Interviewer: The target is a bacterial PARP-type domain-containing protein, possibly just one domain of it: MALFFSGKTTCPLCGKMIEEGDAMVAFSAFLRSEHRLGRFSDAAFHESCFRASPEGAEAEALYAEWNAIWDARPRGVPWAEAEAWGKKANALFDEIAERADLPKPRTSDL

The starting binder is a nanobody, numbered sequentially along its chain: QVQLVETGGGLVQAGGSLRLSCVASGGGYRIFTVGWFRQAPGKERDFVAGIFVAPGETYYQDSVKGRFTISRDNAKNTVYLQMNSLKPEDTAVYYCKAIWVRIGSSGELIDVWGRGTLVTVSS

Co-folded model of the target and the binder:
Amino acid sequence: MALFFSGKTTCPLCGKMIEEGDAMVAFSAFLRSEHRLGRFSDAAFHESCFRASPEGAEAEALYAEWNAIWDARPRGVPWAEAEAWGKKANALFDEIAERADLPKPRTSDL
Amino acid sequence: QVQLVETGGGLVQAGGSLRLSCVASGGGYRIFTVGWFRQAPGKERDFVAGIFVAPGETYYQDSVKGRFTISRDNAKNTVYLQMNSLKPEDTAVYYCKAIWVRIGSSGELIDVWGRGTLVTVSS
């Protein structure tokens, strides 16, 4: 999914622009910005920067869980039916995100 | 607490374009879905377009496909409805509706409607 590259995009891990042709990893919005892994949500990265990051593998695994829930959505249905599914599914999205946001040593405290 | 405000309505000639904005505010909540609806005088409120803010998947009423585009700017908590090739039959009050999720709760949801913005398409 390459949906967040809208013109110029800067890799948050190195601070440099992602150029056309660069290998990249991108995430749709799946976490609130305040989440422990929120820096990976709604963002794109150079693949090398992402693979070197301490929390990259954890974020990728959580995103896979998120997509597994999303992939169960009904397709080809009216908005009202899709929205109703979304209301039920939201508890599952929240559960995986909040489990991953449980108290851990904060980097700023170390 | 949570609030939706539609902007961008007005008078436009047939064939013209208009962009509506649905601006969301409300600390302690995030938006899950946004839908645009419209109500012409004497008619029922009709769905127009909808979006799951994550991951951005969109839905459209058949009569607006190819003419209207729903999009989001998560940094601004704003959802847009770009309306092109407008017709007199598009004349209506346009409402946005959002499903909000309380941050840090076990999936608590609320539905919030905006107050609406009038779009008039003249022939």

Where do they meet?

Designer: Mainly along target helices carrying Trp66, Trp70 and Trp79. The nanobody's CDR2 covers these tryptophans, while CDR1 and CDR3 reach target Glu83, Lys87 and Asp94. All structures and binding changes here are computed predictions, not laboratory measurements.

Interviewer: The starting nanobody is the current lead. What's the verdict on mutating it with Arg30→Tyr, Gly50→Phe, Glu57→Ile and Tyr59→Met?

Designer: Unfavorable: much weaker predicted binding, with no reliable placement. The lead's Arg30 and Glu57 form salt bridges with target Asp94 and Arg73, which uncharged replacements cannot keep. Methionine also removes the ring lying against target Trp79.

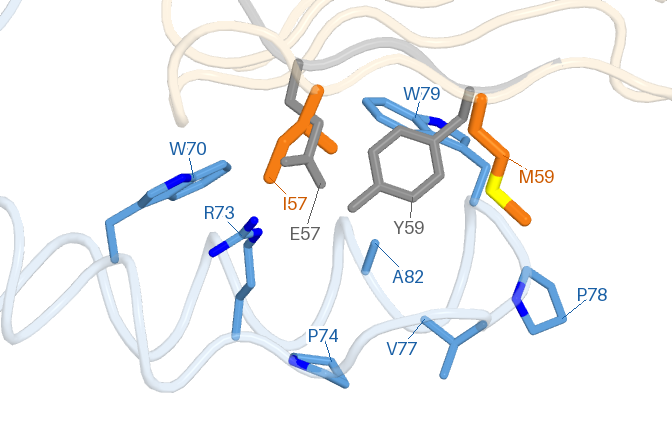
Tyr59→Met and Glu57→Ile overlaid on the earlier pose near target Arg73 and Trp79, with old side chains gray, new ones orange and target residues blue. Here and below, any dashes link polar atoms that lie close in one sampled model; only those that persist from model to model count as bonds in the text.

Interviewer: What do Phe32→Met, Gly35→Phe, Glu57→Met and Asp111→Asn do to the complex?

Designer: They are predicted to weaken it greatly, leaving the pose uncertain. The lead's Phe32 rests against target Gly86 and Phe93, and its Glu57 and Asp111 pair with target Arg73 and Lys87. Losing a ring and both charges could explain it.

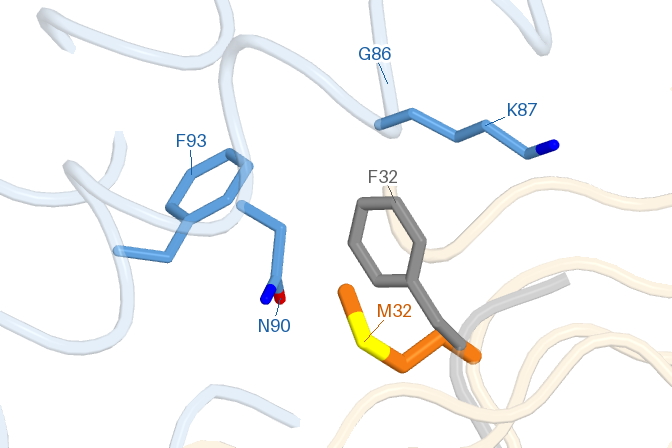
Phe32→Met overlaid on the earlier pose near target Gly86 and Phe93.

Interviewer: Do Thr33→Ile, Gly35→Arg, Ile51→Arg and Phe52→Met push affinity up or down?

Designer: Far down in the prediction, with no dependable pose. Phe52, in CDR2, normally nestles among target Trp70, Trp79, Ala82 and Gly86. Flexible methionine may fill that space poorly, and both arginines bring charge near the same hydrophobic patch.

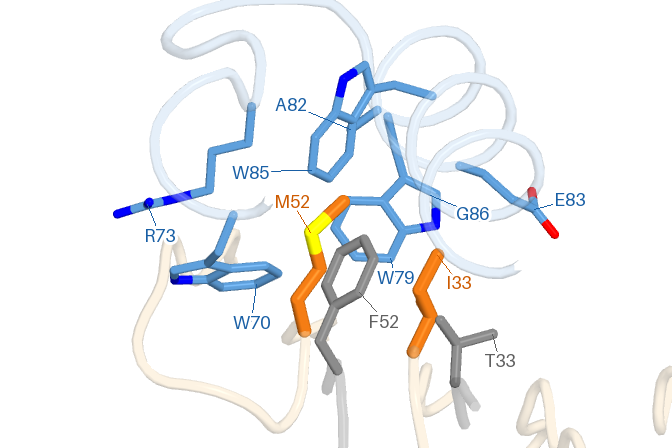
Phe52→Met and Thr33→Ile near target Trp70, Trp79 and Glu83.

Interviewer: Gly50→Ile, Ile51→Arg, Val101→Ile and Ile103→Phe: better, worse or tie?

Designer: Far worse for predicted binding, and the placement is unresolved. The lead's Val101 contacts target Asn90, while the other positions only graze the target. Added bulk at 50 and 51, near target Trp79, may disturb CDR2.

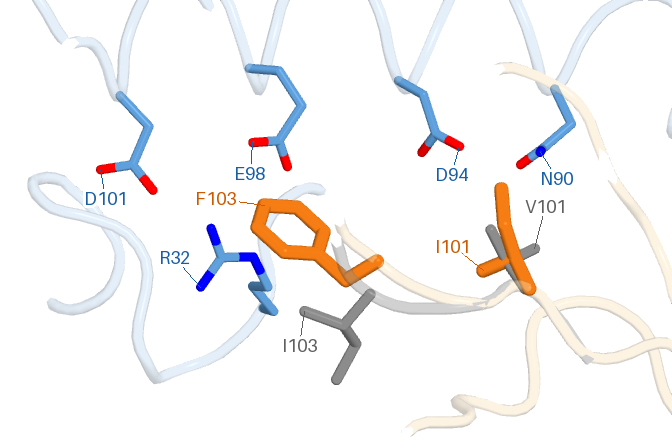
Ile103→Phe and Val101→Ile overlaid on the earlier pose near target Arg32 and Asn90.

Interviewer: What's the verdict on Ile51→Thr with Lys97→Phe?

Designer: Strongly unfavorable for modelled binding, without a trustworthy pose. Phenylalanine cannot replace Lys97's salt bridge to target Glu83. Ile51 has little target contact, but may help support its own loop, so either mutation could matter.

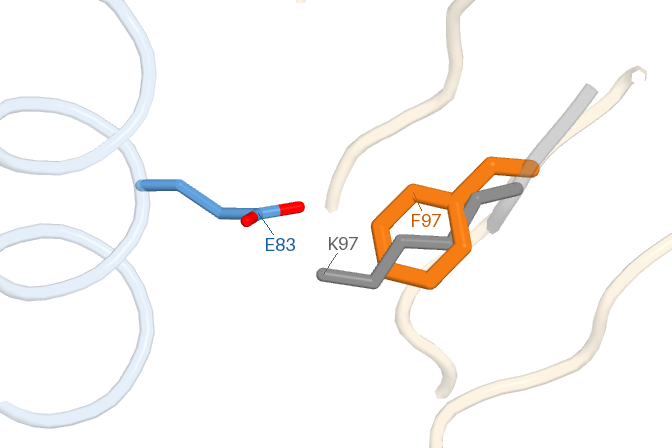
Lys97→Phe overlaid on the earlier pose beside target Glu83.

Interviewer: How do Thr33→Ala, Tyr59→Val, Gly104→Ala and Leu109→Met affect the complex?

Designer: They weaken it in the prediction, and the nanobody binds differently. Ala33 keeps target Trp79 but cannot hydrogen-bond to Glu83. Val59 leaves target Trp79 and Ala82 for Gly76, and Met109 loses target Lys87 and Asn90. Ala104's new backbone hydrogen bond to target Phe30 evidently doesn't compensate.

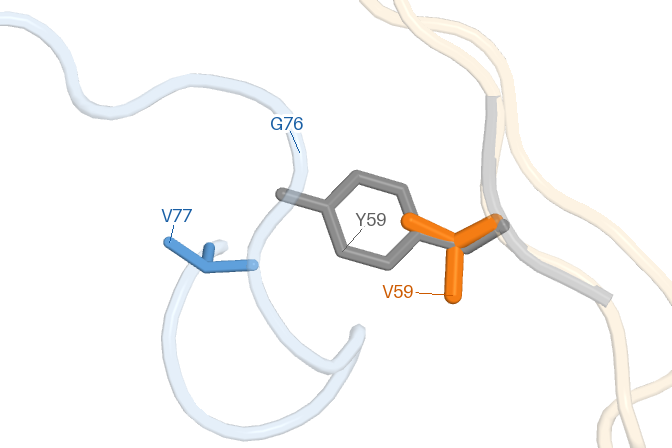
Tyr59→Val near target Gly76 and Val77, with the old binder overlaid on the new pose.

Interviewer: Up or down with Phe32→Thr, Gly35→Met, Ala54→Val and Pro55→Gln?

Designer: Predicted affinity drops sharply, and no pose is convincing. The lead's Ala54 and Pro55 sit against target Trp66, with Pro55 also touching Trp70. Polar glutamine may suit those rings poorly, while threonine cannot match Phe32's broad surface.

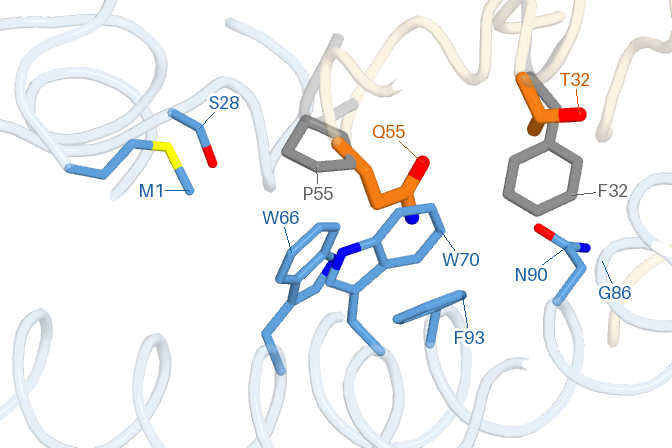
Pro55→Gln and Phe32→Thr overlaid on the earlier pose near target Trp66, Trp70 and Phe93.

Interviewer: How would you tag Gly35→Trp, Ile51→Leu, Phe52→Met and Glu57→Phe?

Designer: Much worse, by prediction, with the placement in doubt. This removes Phe52's ring and Glu57's charge pairing with target Arg73. Tryptophan at 35 may also crowd the area near target Trp79.

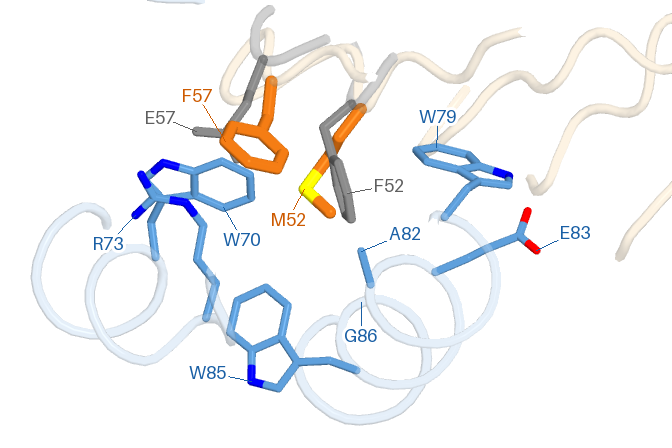
Phe52→Met and Glu57→Phe overlaid on the earlier pose near target Trp70, Arg73 and Trp79.

Interviewer: Your verdict on Phe32→Ile, Gly50→Ser, Pro55→Gly and Ile99→Gly?

Designer: Unfavorable: expected binding is far weaker and the pose unsettled. The glycines strip away side chains that meet target Trp66 and Trp70, from position 55, and Glu83 and Lys87, from 99. They may loosen both loops too.

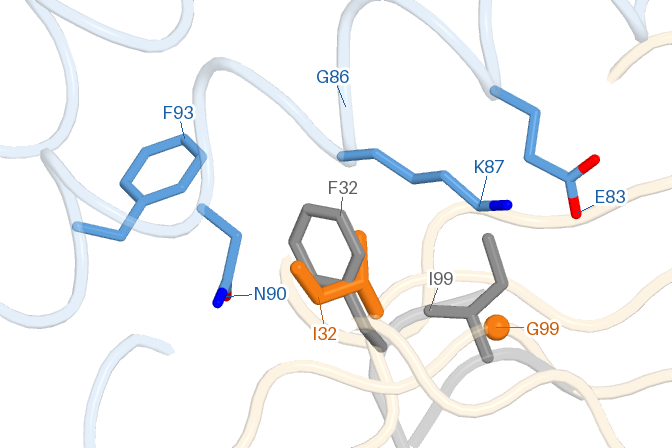
Phe32→Ile and Ile99→Gly overlaid on the earlier pose near target Glu83, Lys87 and Phe93.

Interviewer: What do Gly50→Ser, Phe52→Leu, Ala54→Tyr and Ile99→Leu do to binding strength?

Designer: They reduce it greatly in the model, in a different pose. Leu52 leaves the tryptophans for target Arg73 and Arg75, and Tyr54 trades target Ala29 and Trp66 for Met1 and Arg73. Ser50 and Leu99 now meet target Trp79, apparently a poor substitute for Phe52.

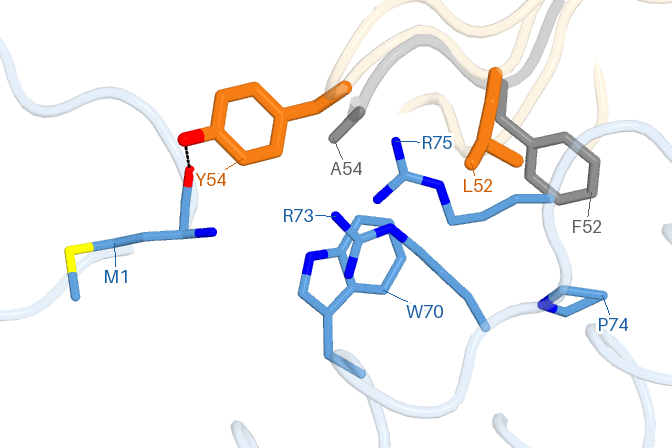
Phe52→Leu and Ala54→Tyr near target Met1, Arg73 and Arg75, with the old binder overlaid on the new pose.

Interviewer: Which way does affinity go with Ile51→Leu, Pro55→Ala, Gly107→His and Leu109→Ile?

Designer: Steeply down, as predicted, with no reliable arrangement. Alanine offers target Trp66 and Trp70 less surface than proline, and isoleucine reshapes the contact with target Lys87 and Asn90. These modest changes don't clearly explain so large a fall.

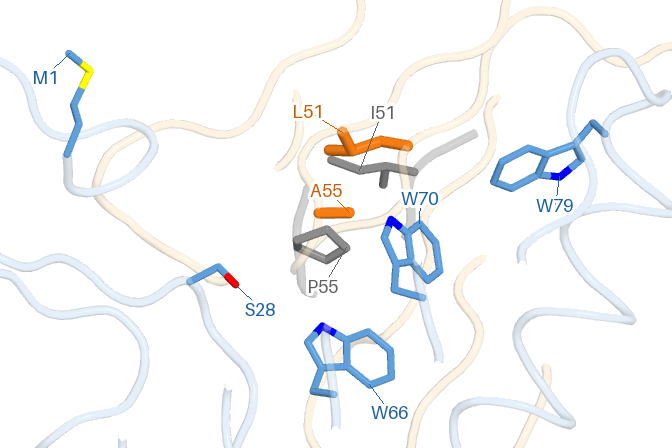
Pro55→Ala and Ile51→Leu near target Trp66, Trp70 and Trp79.

Interviewer: Gly50→Ser with Ser105→Ala: better, worse or tie?

Designer: Far worse in predicted binding, with a changed pose. Ser50 presses against target Trp79, which glycine only skimmed, while position 105 stays peripheral. I suspect even a small side chain at 50 displaces the nanobody, though it isn't changed alone.

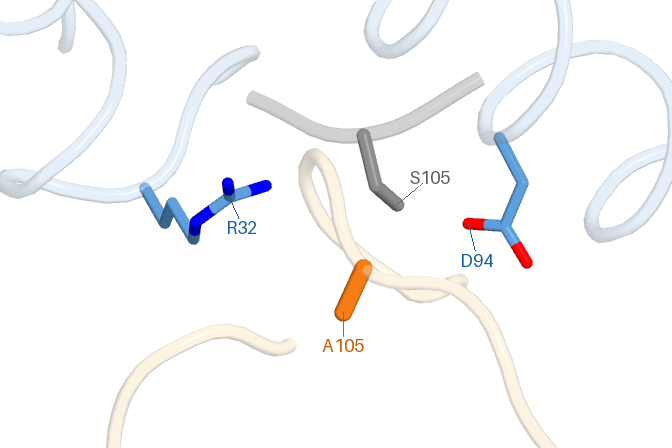
Ser105→Ala near target Arg32 and Asp94, with the old binder overlaid on the new pose.

Interviewer: And the verdict on Thr33→Ile with Pro55→Val?

Designer: Indifferent: no real change in predicted binding, so the starting design remains the lead. Val55 preserves the contacts with target Trp66 and Trp70. Ile33 loses the hydrogen bond to target Glu83 but keeps Trp79 and adds Gly86. Hydrophobic replacements of similar size seem tolerable here.

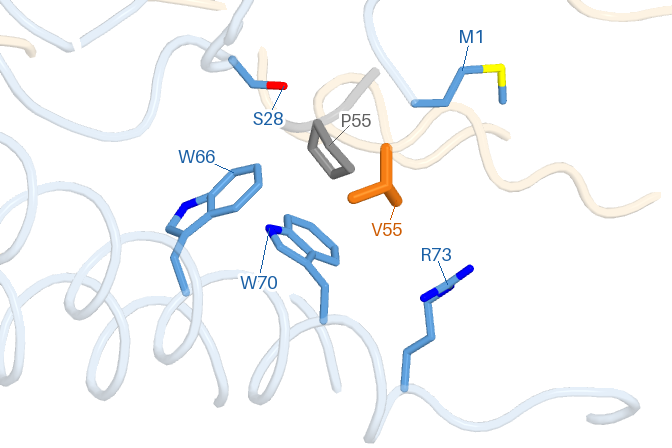
Pro55→Val near target Trp66 and Trp70.

Interviewer: What do Gly56→Asp, Ile99→Val, Arg102→Gly and Ile103→Arg do to the complex?

Designer: They strengthen it in the prediction, and this variant becomes the current lead. The pose shifts: Asp56 approaches the target's N-terminus, Val99 keeps target Lys87, and Pro55 gains target Ser28. In CDR3, Gly102 replaces an arginine without a steady partner, while Arg103 lies near target Asp94 and Glu95. Positive charge may be better placed there, but those contacts are faint and no mutation can be credited alone.

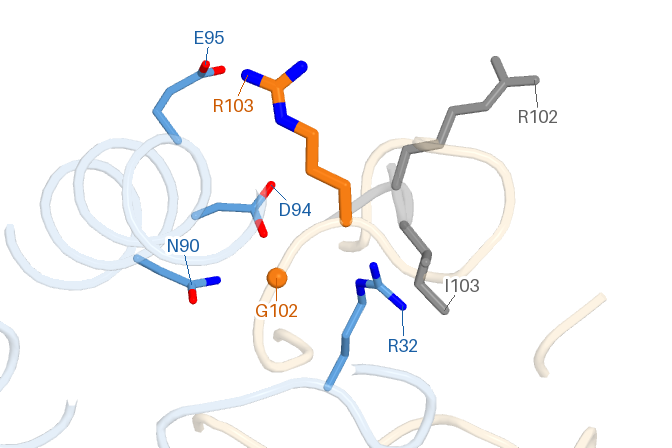
Ile103→Arg and Arg102→Gly near target Asp94 and Glu95.

Interviewer: From that lead, do Ile51→Val, Gly102→Gln, Arg103→Ser and Ser105→Arg move affinity up or down?

Designer: Far down, by prediction. Positions 102 and 103 lose their light contact with the target's acidic patch, and Arg105 only brushes target Glu98. The lead's framework Arg72 also loses a salt bridge to target Asp42. Where CDR3 carries its charge may matter.

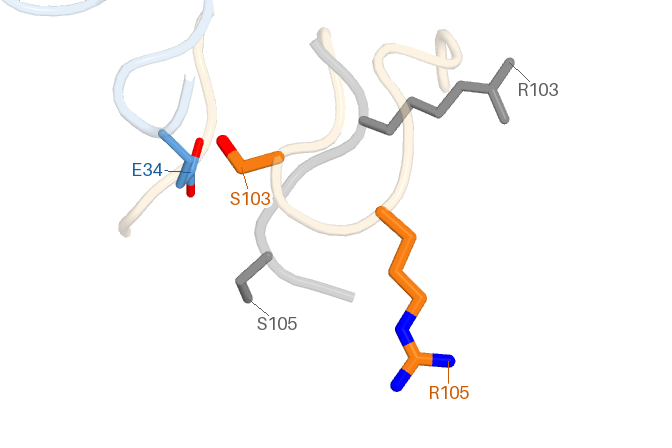
Arg103→Ser and Ser105→Arg with target Glu34, the old binder overlaid on the new pose.

Interviewer: How do you tag Gly50→Arg, Phe52→Tyr, Asp56→Trp and Ser105→Thr?

Designer: Much worse for modelled binding, in another pose. Arg50 and Tyr52 hydrogen-bond to the backbone of target Val77, but position 52 abandons target Trp70, Trp79 and Ala82, and Trp56 finds no stable partner. The new hydrogen bonds apparently cannot replace that hydrophobic fit.

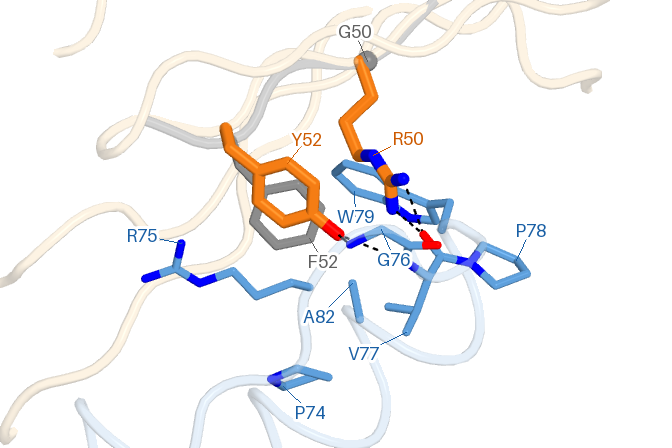
Phe52→Tyr and Gly50→Arg near target Arg75, Val77 and Trp79, with the old binder overlaid on the new pose.

Interviewer: What's the verdict on Gly35→Thr with Ala54→Tyr?

Designer: Unfavorable, with much weaker predicted binding. Thr35 gains a hydrogen bond to target Trp79, and Tyr54 keeps target Ala29 while adding Phe30. Yet Pro55 loses target Met1 and Ser28. Perhaps the larger side chains prevent close seating; the contacts alone don't account for the drop.

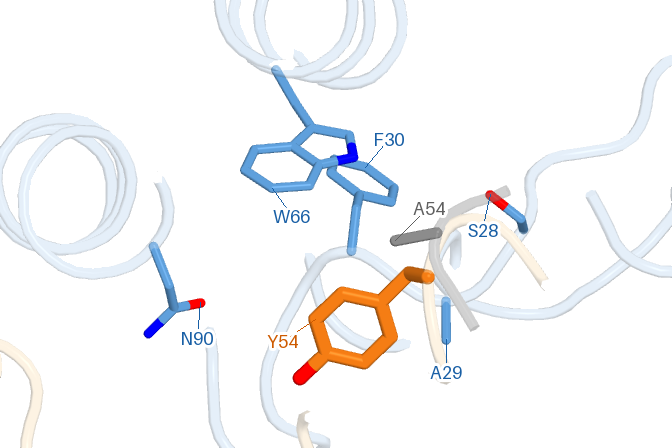
Ala54→Tyr near target Ala29 and Phe30.

Interviewer: What do Val53→Phe and Ile110→Pro do to the strength of the complex?

Designer: They are predicted to strengthen it, and both carry into the new lead. Val53 only skirted target Ser28 and Ala29, whereas Phe53 makes a backbone-to-backbone hydrogen bond with Ala29. The ring may help position CDR2. Position 110 has no steady target contact either way, though proline could stiffen CDR3.

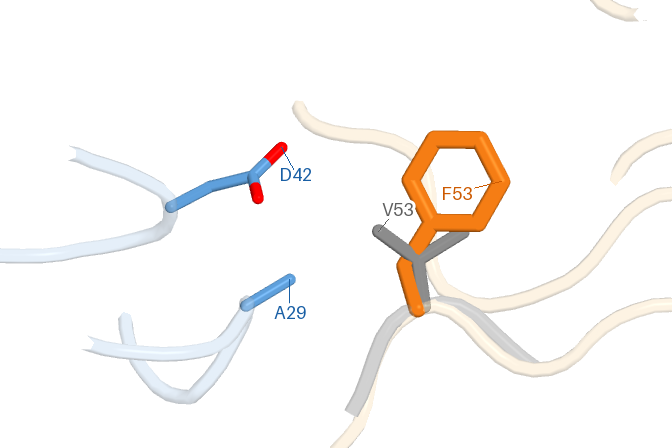
Val53→Phe near target Ala29 and Asp42.

Interviewer: Up or down with Arg30→Val, Ile51→Asp, Pro55→Tyr and Val101→Gln?

Designer: Far down in expected affinity, with a shifted pose. In this lead, Arg30 hydrogen-bonds to target Ser41 and the backbones of Leu31 and Gly38. Valine cannot, and moves toward target Asn90, Phe93 and Asp94. Tyr55 loses target Ser28 and Trp70, while Gln101 gives up target Ala29, Leu31 and Arg32. Much of the grip on that target loop disappears.

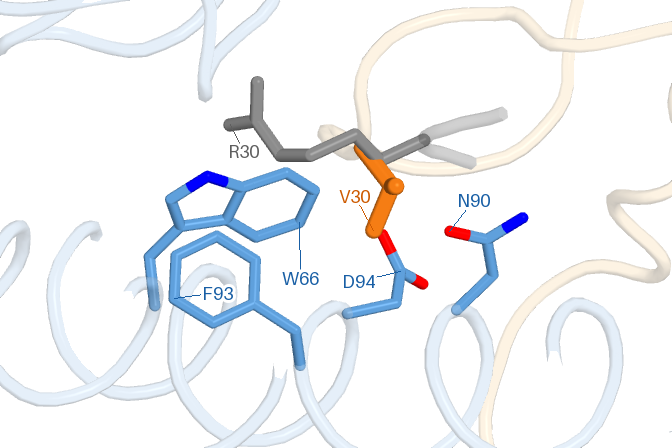
Arg30→Val near target Asn90, Phe93 and Asp94, with the old binder overlaid on the new pose.

Interviewer: Which design comes out best overall?

Designer: The one combining Val53→Phe, Gly56→Asp, Ile99→Val, Arg102→Gly, Ile103→Arg and Ile110→Pro. Its predicted binding is far better than the start's, and its interface is confidently modelled: QVQLVETGGGLVQAGGSLRLSCVASGGGYRIFTVGWFRQAPGKERDFVAGIFFAPDETYYQDSVKGRFTISRDNAKNTVYLQMNSLKPEDTAVYYCKAVWVGRGSSGELPDVWGRGTLVTVSS

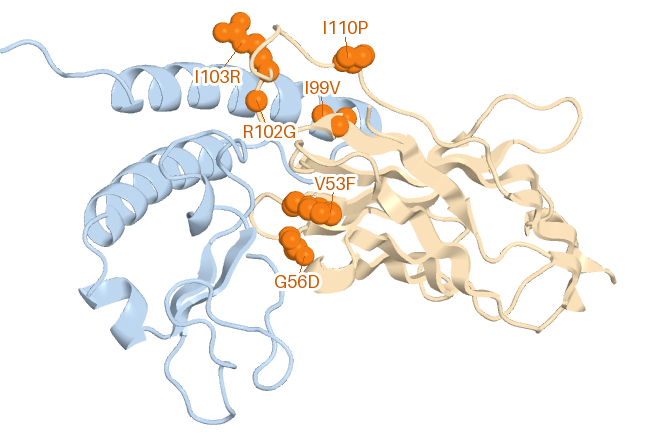
The final complex, with the target pale blue, the binder pale orange and side chains that differ from the start as orange spheres.

Interviewer: So what does this target want from a binder?

Designer: The predictions favor hydrophobic cover for its tryptophans: aromatic Phe32, Phe47, Phe52 and Tyr59, with compact residues at 33, 54 and 55. Around that, they favor matched charges, with the nanobody's Glu57, Arg72, Lys97, Arg103 and Asp111 facing target Arg73, Asp42, Glu83, Glu95 and Lys87, respectively. The target loop around Ala29 is held by Arg30's hydrogen bonds, Phe53's backbone and the small hydrophobic Val101.

They argue against adding side chains at Gly35 or Gly50, replacing Ile51 or Phe52, putting bulky rings at 54 or 55, or removing those paired charges. Since the mutations always come in groups, each of these preferences remains an inference.